A protein surface built mostly from loops poses a mixed chemical problem: a binder has to cover exposed aromatic rings while offering hydrogen bonds to the polar groups it strips of water. The site here, on a ribonucleoprotein from Borreliaceae, is of this kind, and the candidate is a helical minibinder of 63 residues. All structures and effects on binding described here are computed predictions, not laboratory measurements.

Target sequence: MLGDRYILVVYASKTGNIERFIAKTGLKDTFRIVTGSEIVNRPYVLLTYTISFGKVPSEVENFLKHNFKLMVGVAGSGNRNWGDSFCNAVNLIRNEYNVEEILKFELSGTSHDVESFVERIKNEALRVK

Starting binder: QPPGLTEEELRQIMRAIKENPAAAPRYRPFMERSGVPPEHIRAIERVAKLSEAARARAIDEFE

The predicted pose of the binder on its target:
Amino acid sequence: MLGDRYILVVYASKTGNIERFIAKTGLKDTFRIVTGSEIVNRPYVLLTYTISFGKVPSEVENFLKHNFKLMVGVAGSGNRNWGDSFCNAVNLIRNEYNVEEILKFELSGTSHDVESFVERIKNEALRVK
Amino acid sequence: QPPGLTEEELRQIMRAIKENPAAAPRYRPFMERSGVPPEHIRAIERVAKLSEAARARAIDEFE
Repeated sequence: MLGDRYILVVYASKTGNIERFIAKTGLKDTFRIVTGSEIVNRPYVLLTYTISFGKVPSEVENFLKHNFKLMVGVAGSGNRNWGDSFCNAVNLIRNEYNVEEILKFELSGTSHDVESFVERIKNEALRVK
Repeated sequence: QPPGLTEEELRQIMRAIKENPAAAPRYRPFMERSGVPPEHIRAIERVAKLSEAARARAIDEFE
């Protein structure tokens, strides 16, 4: 059980930031939300963006209606130019579903963000069954 | 949630500022009358002052 198991990462991406972040992680066990009608059957960490003044994207909201029970954590990308709205989708989801915040990062993330996220995804895999 | 701006109106303002950031001060009285929180107005004006590339990115990410 050393080192190579990662929890499923379910993500949404609109402008490519999260997609580029995922690519930099090298993680293979990933799943993209497109409509929100998708179903997952394993524990996962959600990675989302924020829209408007701190809202959850509609496809993410729709996805969570059907899939919230297996979500164990939430991470997000944002843009600090929006001030207090930065990554607020993470706050809303964390509070509504009572899950752990994994990471907040800007845009497509730094190498430090990538390293931190991968470490957290390994640790979450150790905690689920 | 301010009741005075629809998402469509806000989107139109964002597009206008993306294309012409110098117009941002002209929208301030309208946003104030519409009940937009001061922090949101400040954020919009901050974004309007960014470089063209950074402004476009922030507005695209907002929508």

Initially, binder L10, H40 and I44 gather around target F53, binder A43, V47 and A58 around target W82, and binder F62 touches both. Polar contacts come from binder E7, R46 and the C-terminal stretch. Each trial makes a mutation in the parent, the best binder so far, and is compared with it.

Trial 1 is A16→D, at a helix 1 position with no lasting target contact. The variant ranks higher and becomes the parent. The aspartate makes no steady contact either, so the contacts do not explain the gain.

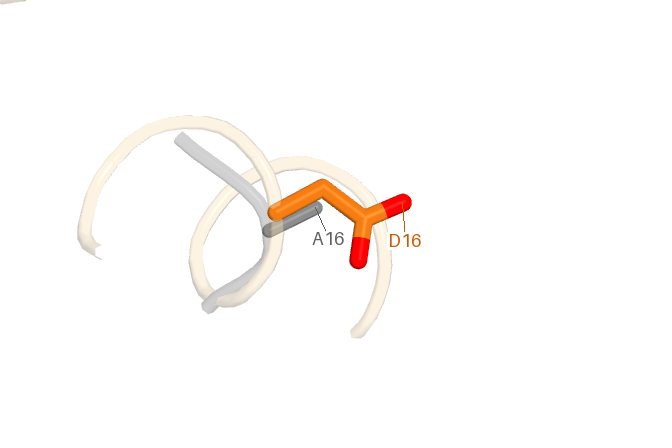
A16→D, with the old side chain gray and the new one orange; target residues, blue in other close-ups, are too distant to appear. The close-ups each come from a single predicted structure, whose polar contacts are dashed; the discussion ignores those that don't recur across predictions.

Trial 2 makes E61→Q in helix 4. The glutamate hydrogen-bonds to target N17 and N79 and has a backbone hydrogen bond with target K14. Predicted binding is much weaker, and the binder has no reliable placement. Glutamine is similar in size, which suggests that the charge, or the pair of acceptor oxygens, matters.

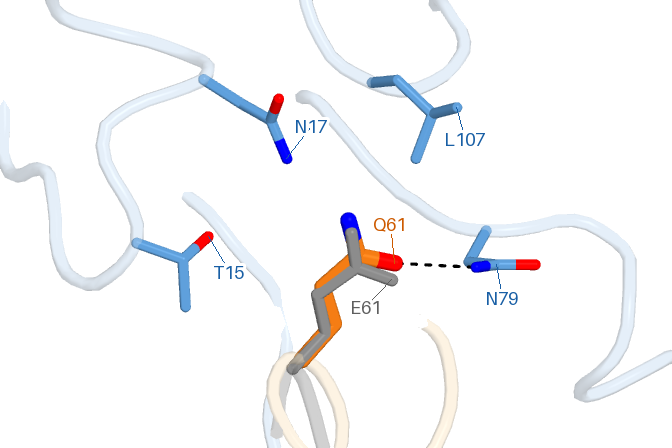
E61→Q with target T15, N17, N79 and L107.

In trial 3, L50→T replaces a loop leucine resting against target N81. This is a far poorer predicted binder, with an uncertain position on the target. The shorter, more polar threonine may fail to cover the asparagine.

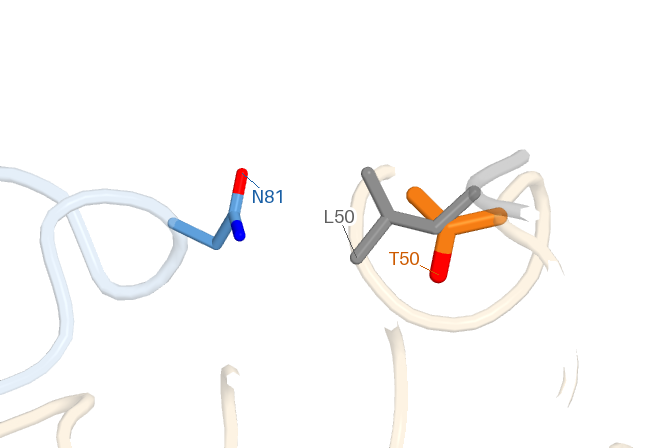
L50→T, overlaid on the parent's pose, with target N81.

Trial 4, E61→S, changes the glutamate bonded to target K14, N17 and N79. It ranks far lower, and no dependable complex emerges. Serine can hydrogen-bond, but it is uncharged and probably too short to bridge the asparagines.

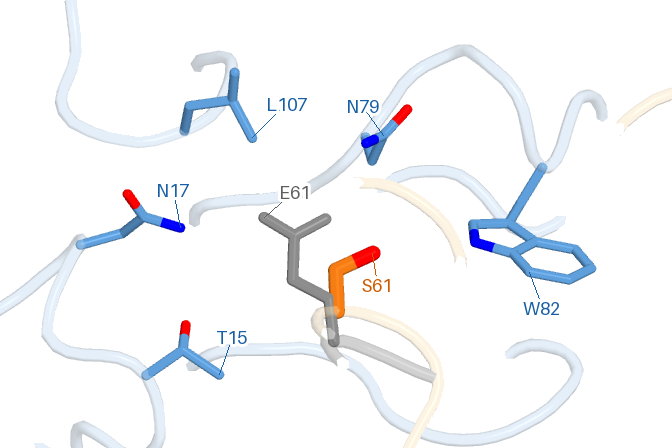
E61→S with target T15, N17, N79, W82 and L107.

Trial 5 puts H40→V into helix 3, where the histidine lies against target F53. The mutation is expected to reduce affinity greatly, and the binding mode is unresolved. Hydrophobicity alone seems insufficient: a branched valine may fit the phenyl ring less well than a flat imidazole does.

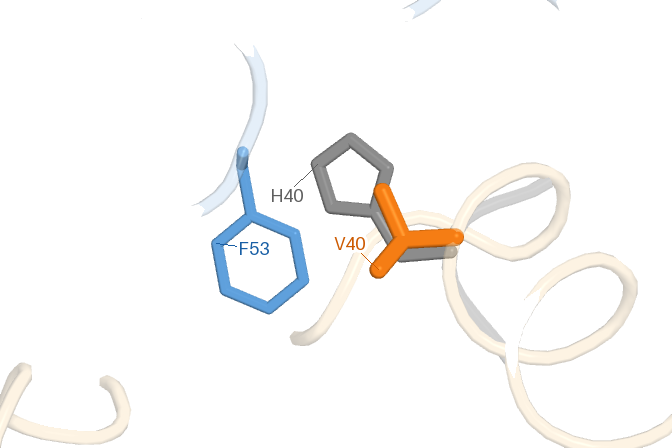
H40→V beside target F53.

Trial 6 tries E61→V at the partner of target K14, N17 and N79. Predicted binding is far weaker, with no trustworthy pose. Valine's side chain has neither charge nor hydrogen-bonding groups, so it would presumably leave the asparagines unsatisfied.

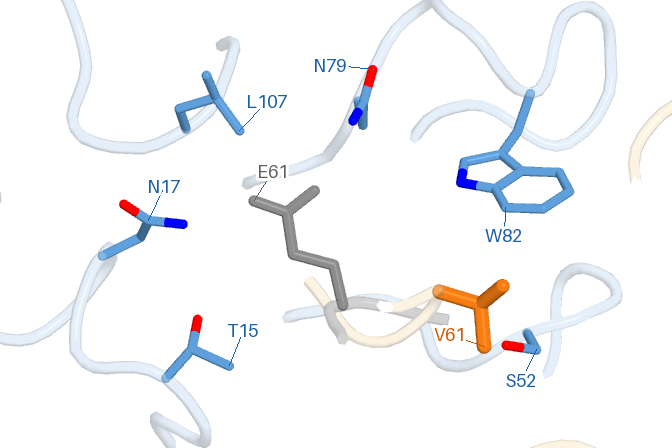
E61→V with target T15, N17, S52, N79, W82 and L107.

In trial 7, V47→F alters a helix 3 valine that touches target N81 and W82. The variant ranks much lower and cannot be placed with confidence. A plausible reading is that the space beside the tryptophan is too small for a phenyl ring.

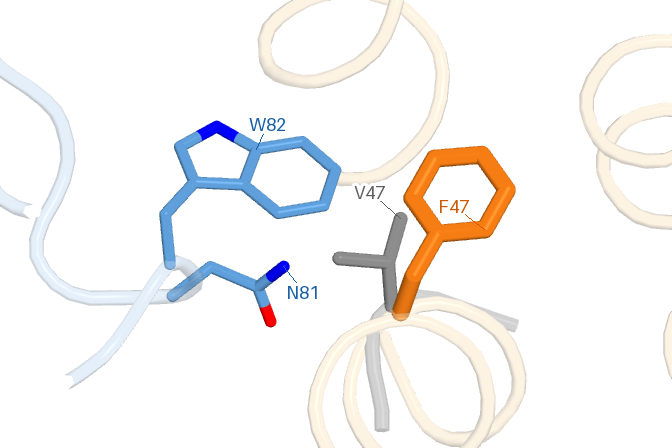
V47→F beside target N81 and W82.

Trial 8 makes A43→S one helical turn away, where the alanine contacts target W82. The result is a better predicted binder, and the mutation is kept. Serine still lies against W82, while binder D60 gains a backbone hydrogen bond with target K14. A small shift in how the binder sits may account for the benefit.

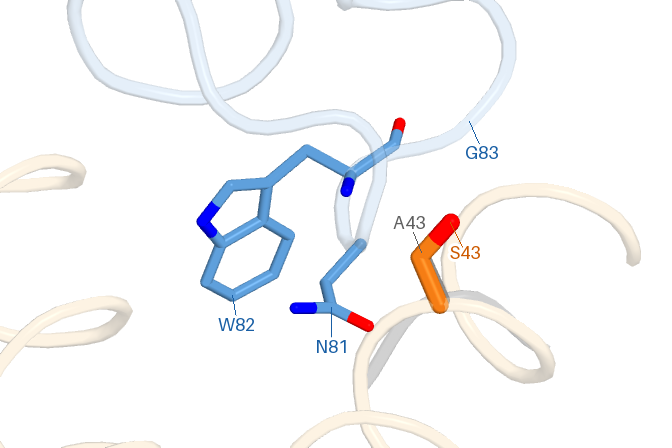
A43→S with target N81, W82 and G83.

Trial 9, H40→P, replaces the histidine next to target F53. It ranks far lower. Proline still touches F53 and binder R46 now leans on target N81, but binder E61 loses its backbone bond with target K14. Proline may distort helix 3, and like valine it lacks histidine's aromatic face.

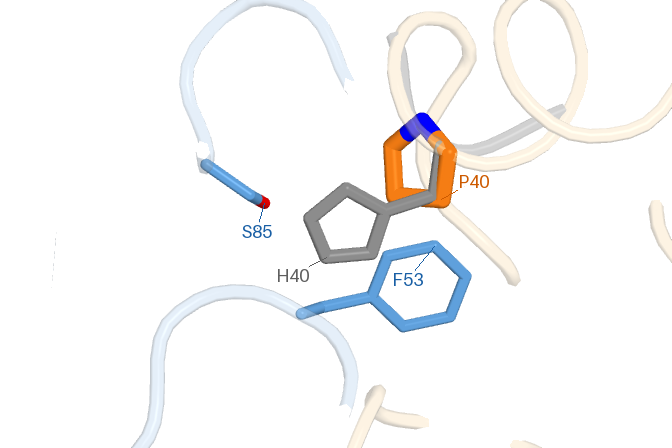
H40→P with target F53 and S85.

Trial 10 introduces L10→F in helix 1, where the leucine also meets target F53. Predicted binding is much weaker, and the arrangement of the two chains is uncertain. The larger, stiffer ring may crowd the side chains already surrounding F53.

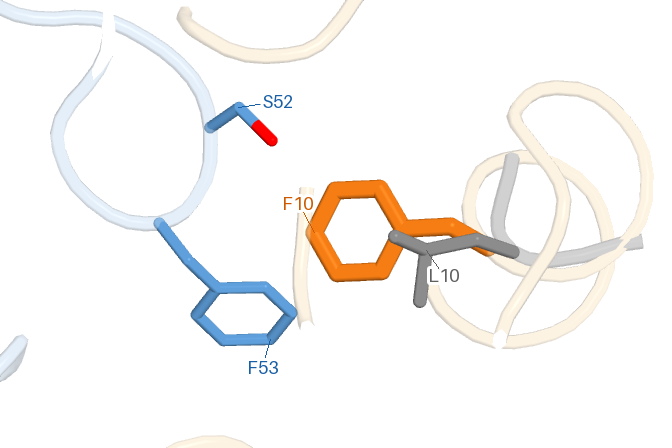
L10→F, overlaid on the parent's pose, with target S52 and F53.

In trial 11, V36→L changes a loop valine that has no steady contact with the target. The mutation is expected to enhance affinity and is carried forward. Leucine reaches target F53, so its extra length probably extends the hydrophobic cover of that ring.

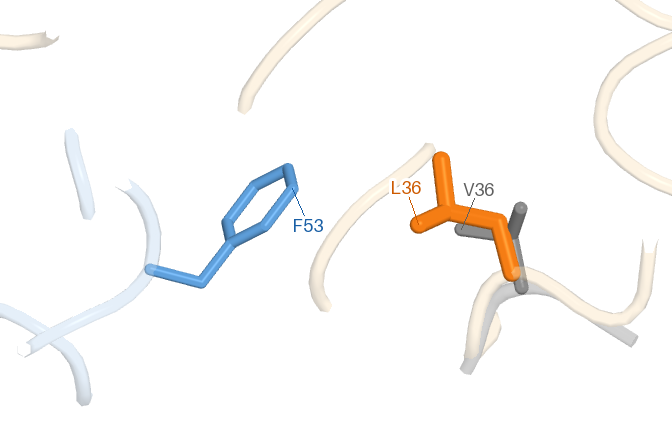
V36→L beside target F53.

Trial 12 repeats E61→Q in the current parent, whose glutamate touches target T15 as well as bonding to K14, N17 and N79. The variant ranks far lower. Of those contacts, glutamine retains only the hydrogen bond to N79, supporting the inference that a carboxylate holds this network together.

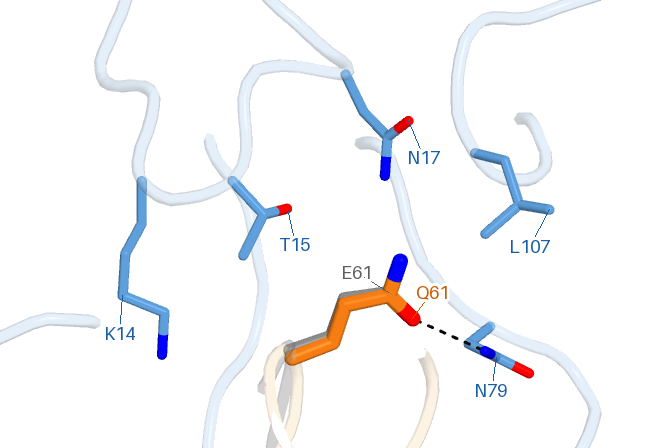
E61→Q with target K14, T15, N17, N79 and L107.

Trial 13 makes R26→V in helix 2, at an arginine with no persistent target contact. This gives a poorer predicted binder. Valine has no such contact either, so the contacts offer no explanation; its lower helix propensity is one possibility.

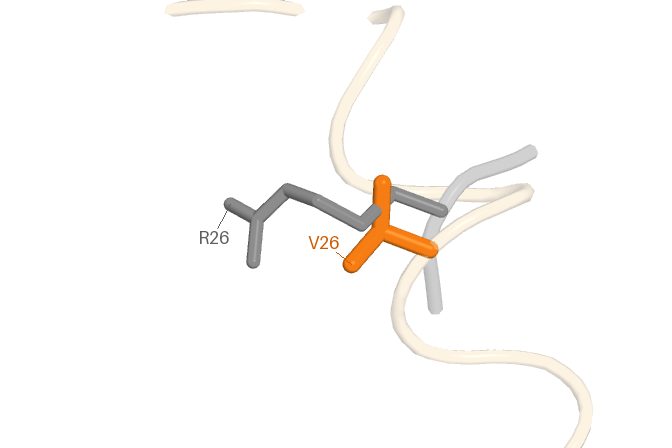
R26→V, with no target residue near enough to draw.

In trial 14, D60→E alters a helix 4 residue that has a backbone hydrogen bond with target K14. Predicted binding is weaker. That bond survives, but binder V47 loses touch with target N81, hinting that the longer side chain shifts the fit elsewhere.

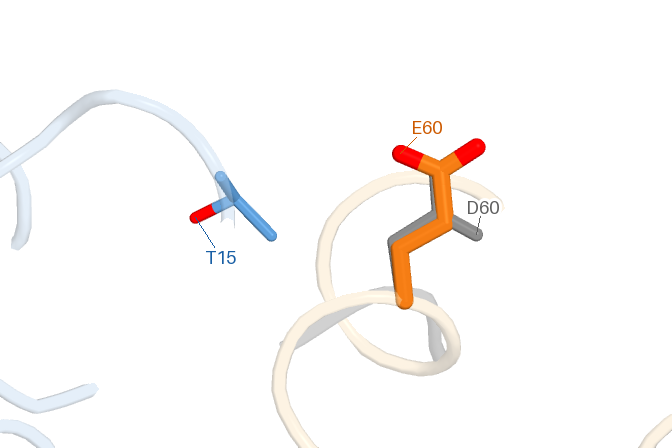
D60→E beside target T15.

Trial 15 is F62→E in helix 4. The phenylalanine nestles against target S52, F53 and W82, and its backbone hydrogen-bonds to that of S52. The variant ranks much lower and has no well-defined pose. Glutamate likely removes a bridge between the target's two aromatic residues and puts a charge where burial is costly.

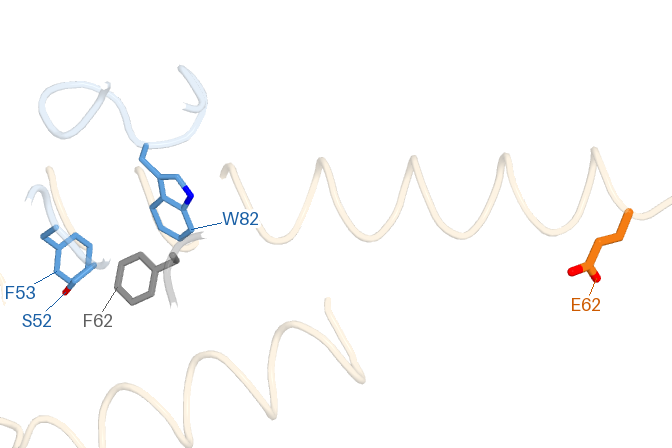
F62→E, overlaid on the parent's pose, with target S52, F53 and W82.

Trial 16 tries I44→Y at a helix 3 isoleucine in contact with target F53. It is expected to reduce affinity sharply, and the modelled complex is unreliable. As at binder positions 10 and 47, an aromatic ring may be too bulky for the space.

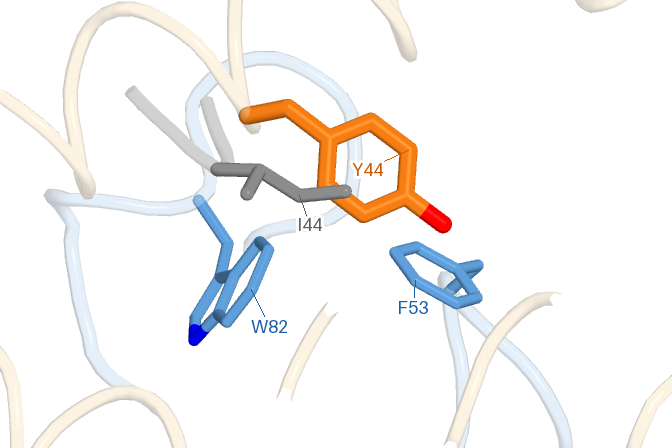
I44→Y with target F53 and W82.

In trial 17, E61→R replaces the glutamate that engages target K14, T15, N17 and N79. The variant is a far poorer predicted binder, without a convincing placement. Arginine is longer, positive and a hydrogen-bond donor, so the result fits the apparent need for a carboxylate seen with glutamine, serine and valine.

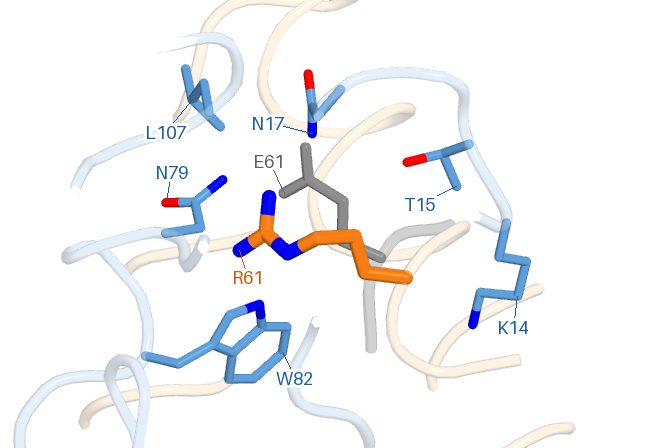
E61→R, overlaid on the parent's pose, with target K14, T15, N17, N79, W82 and L107.

Trial 18 makes E7→D in helix 1. This glutamate forms a salt bridge with target K55 in the starting design but has no steady target contact in the parent. The variant ranks higher and is kept. Aspartate also lacks a lasting partner on the target, leaving the gain unexplained.

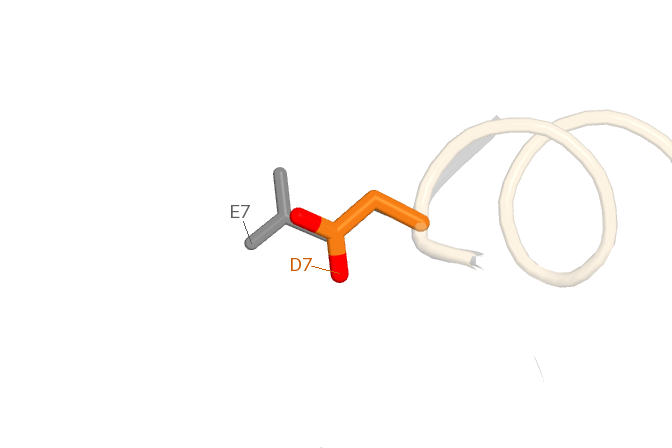
E7→D, with no target residue near enough to draw.

The best design overall carries E7→D + A16→D + V36→L + A43→S. It ranks far higher than the starting binder, and its interface is predicted with confidence.

Final binder: QPPGLTDEELRQIMRDIKENPAAAPRYRPFMERSGLPPEHIRSIERVAKLSEAARARAIDEFE

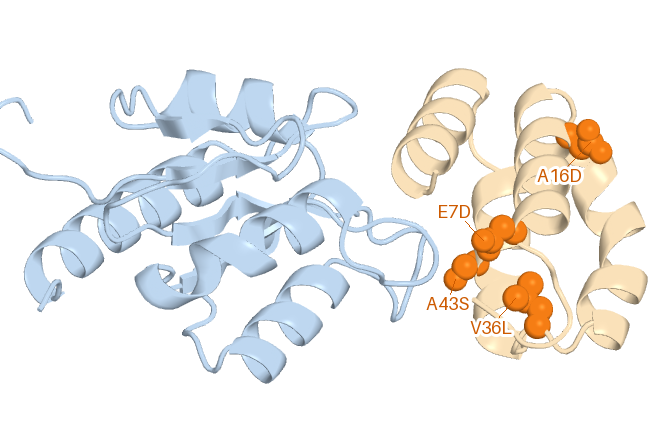
The final complex, with the target pale blue, the binder pale orange and the side chains of E7→D + A16→D + V36→L + A43→S as orange spheres.

For this target, the predictions favor a close fit around two aromatic residues. Target F53 is covered by binder L10, L36, H40 and I44, and target W82 by binder M14, S43, V47 and A58, with the ring of binder F62 spanning both. Within the binder, they favor aliphatic side chains at 10, 44 and 47, histidine at 40, a small serine at 43, and the reach of leucine at 36 and at 50, which lies on target N81.

On the polar side, they strongly favor glutamate at binder position 61, facing target N17 and N79, amid backbone hydrogen bonds that tie the binder's C-terminal stretch to target K14, S52 and W82. Aspartate is preferred at binder positions 7, 16 and 60, and arginine over valine at 26, for less clear reasons. The changes to avoid, by these predictions, are aromatic bulk at 10, 44 or 47, valine or proline at 40, threonine at 50, an acid in place of the ring at 62, and loss of the carboxylate at 61.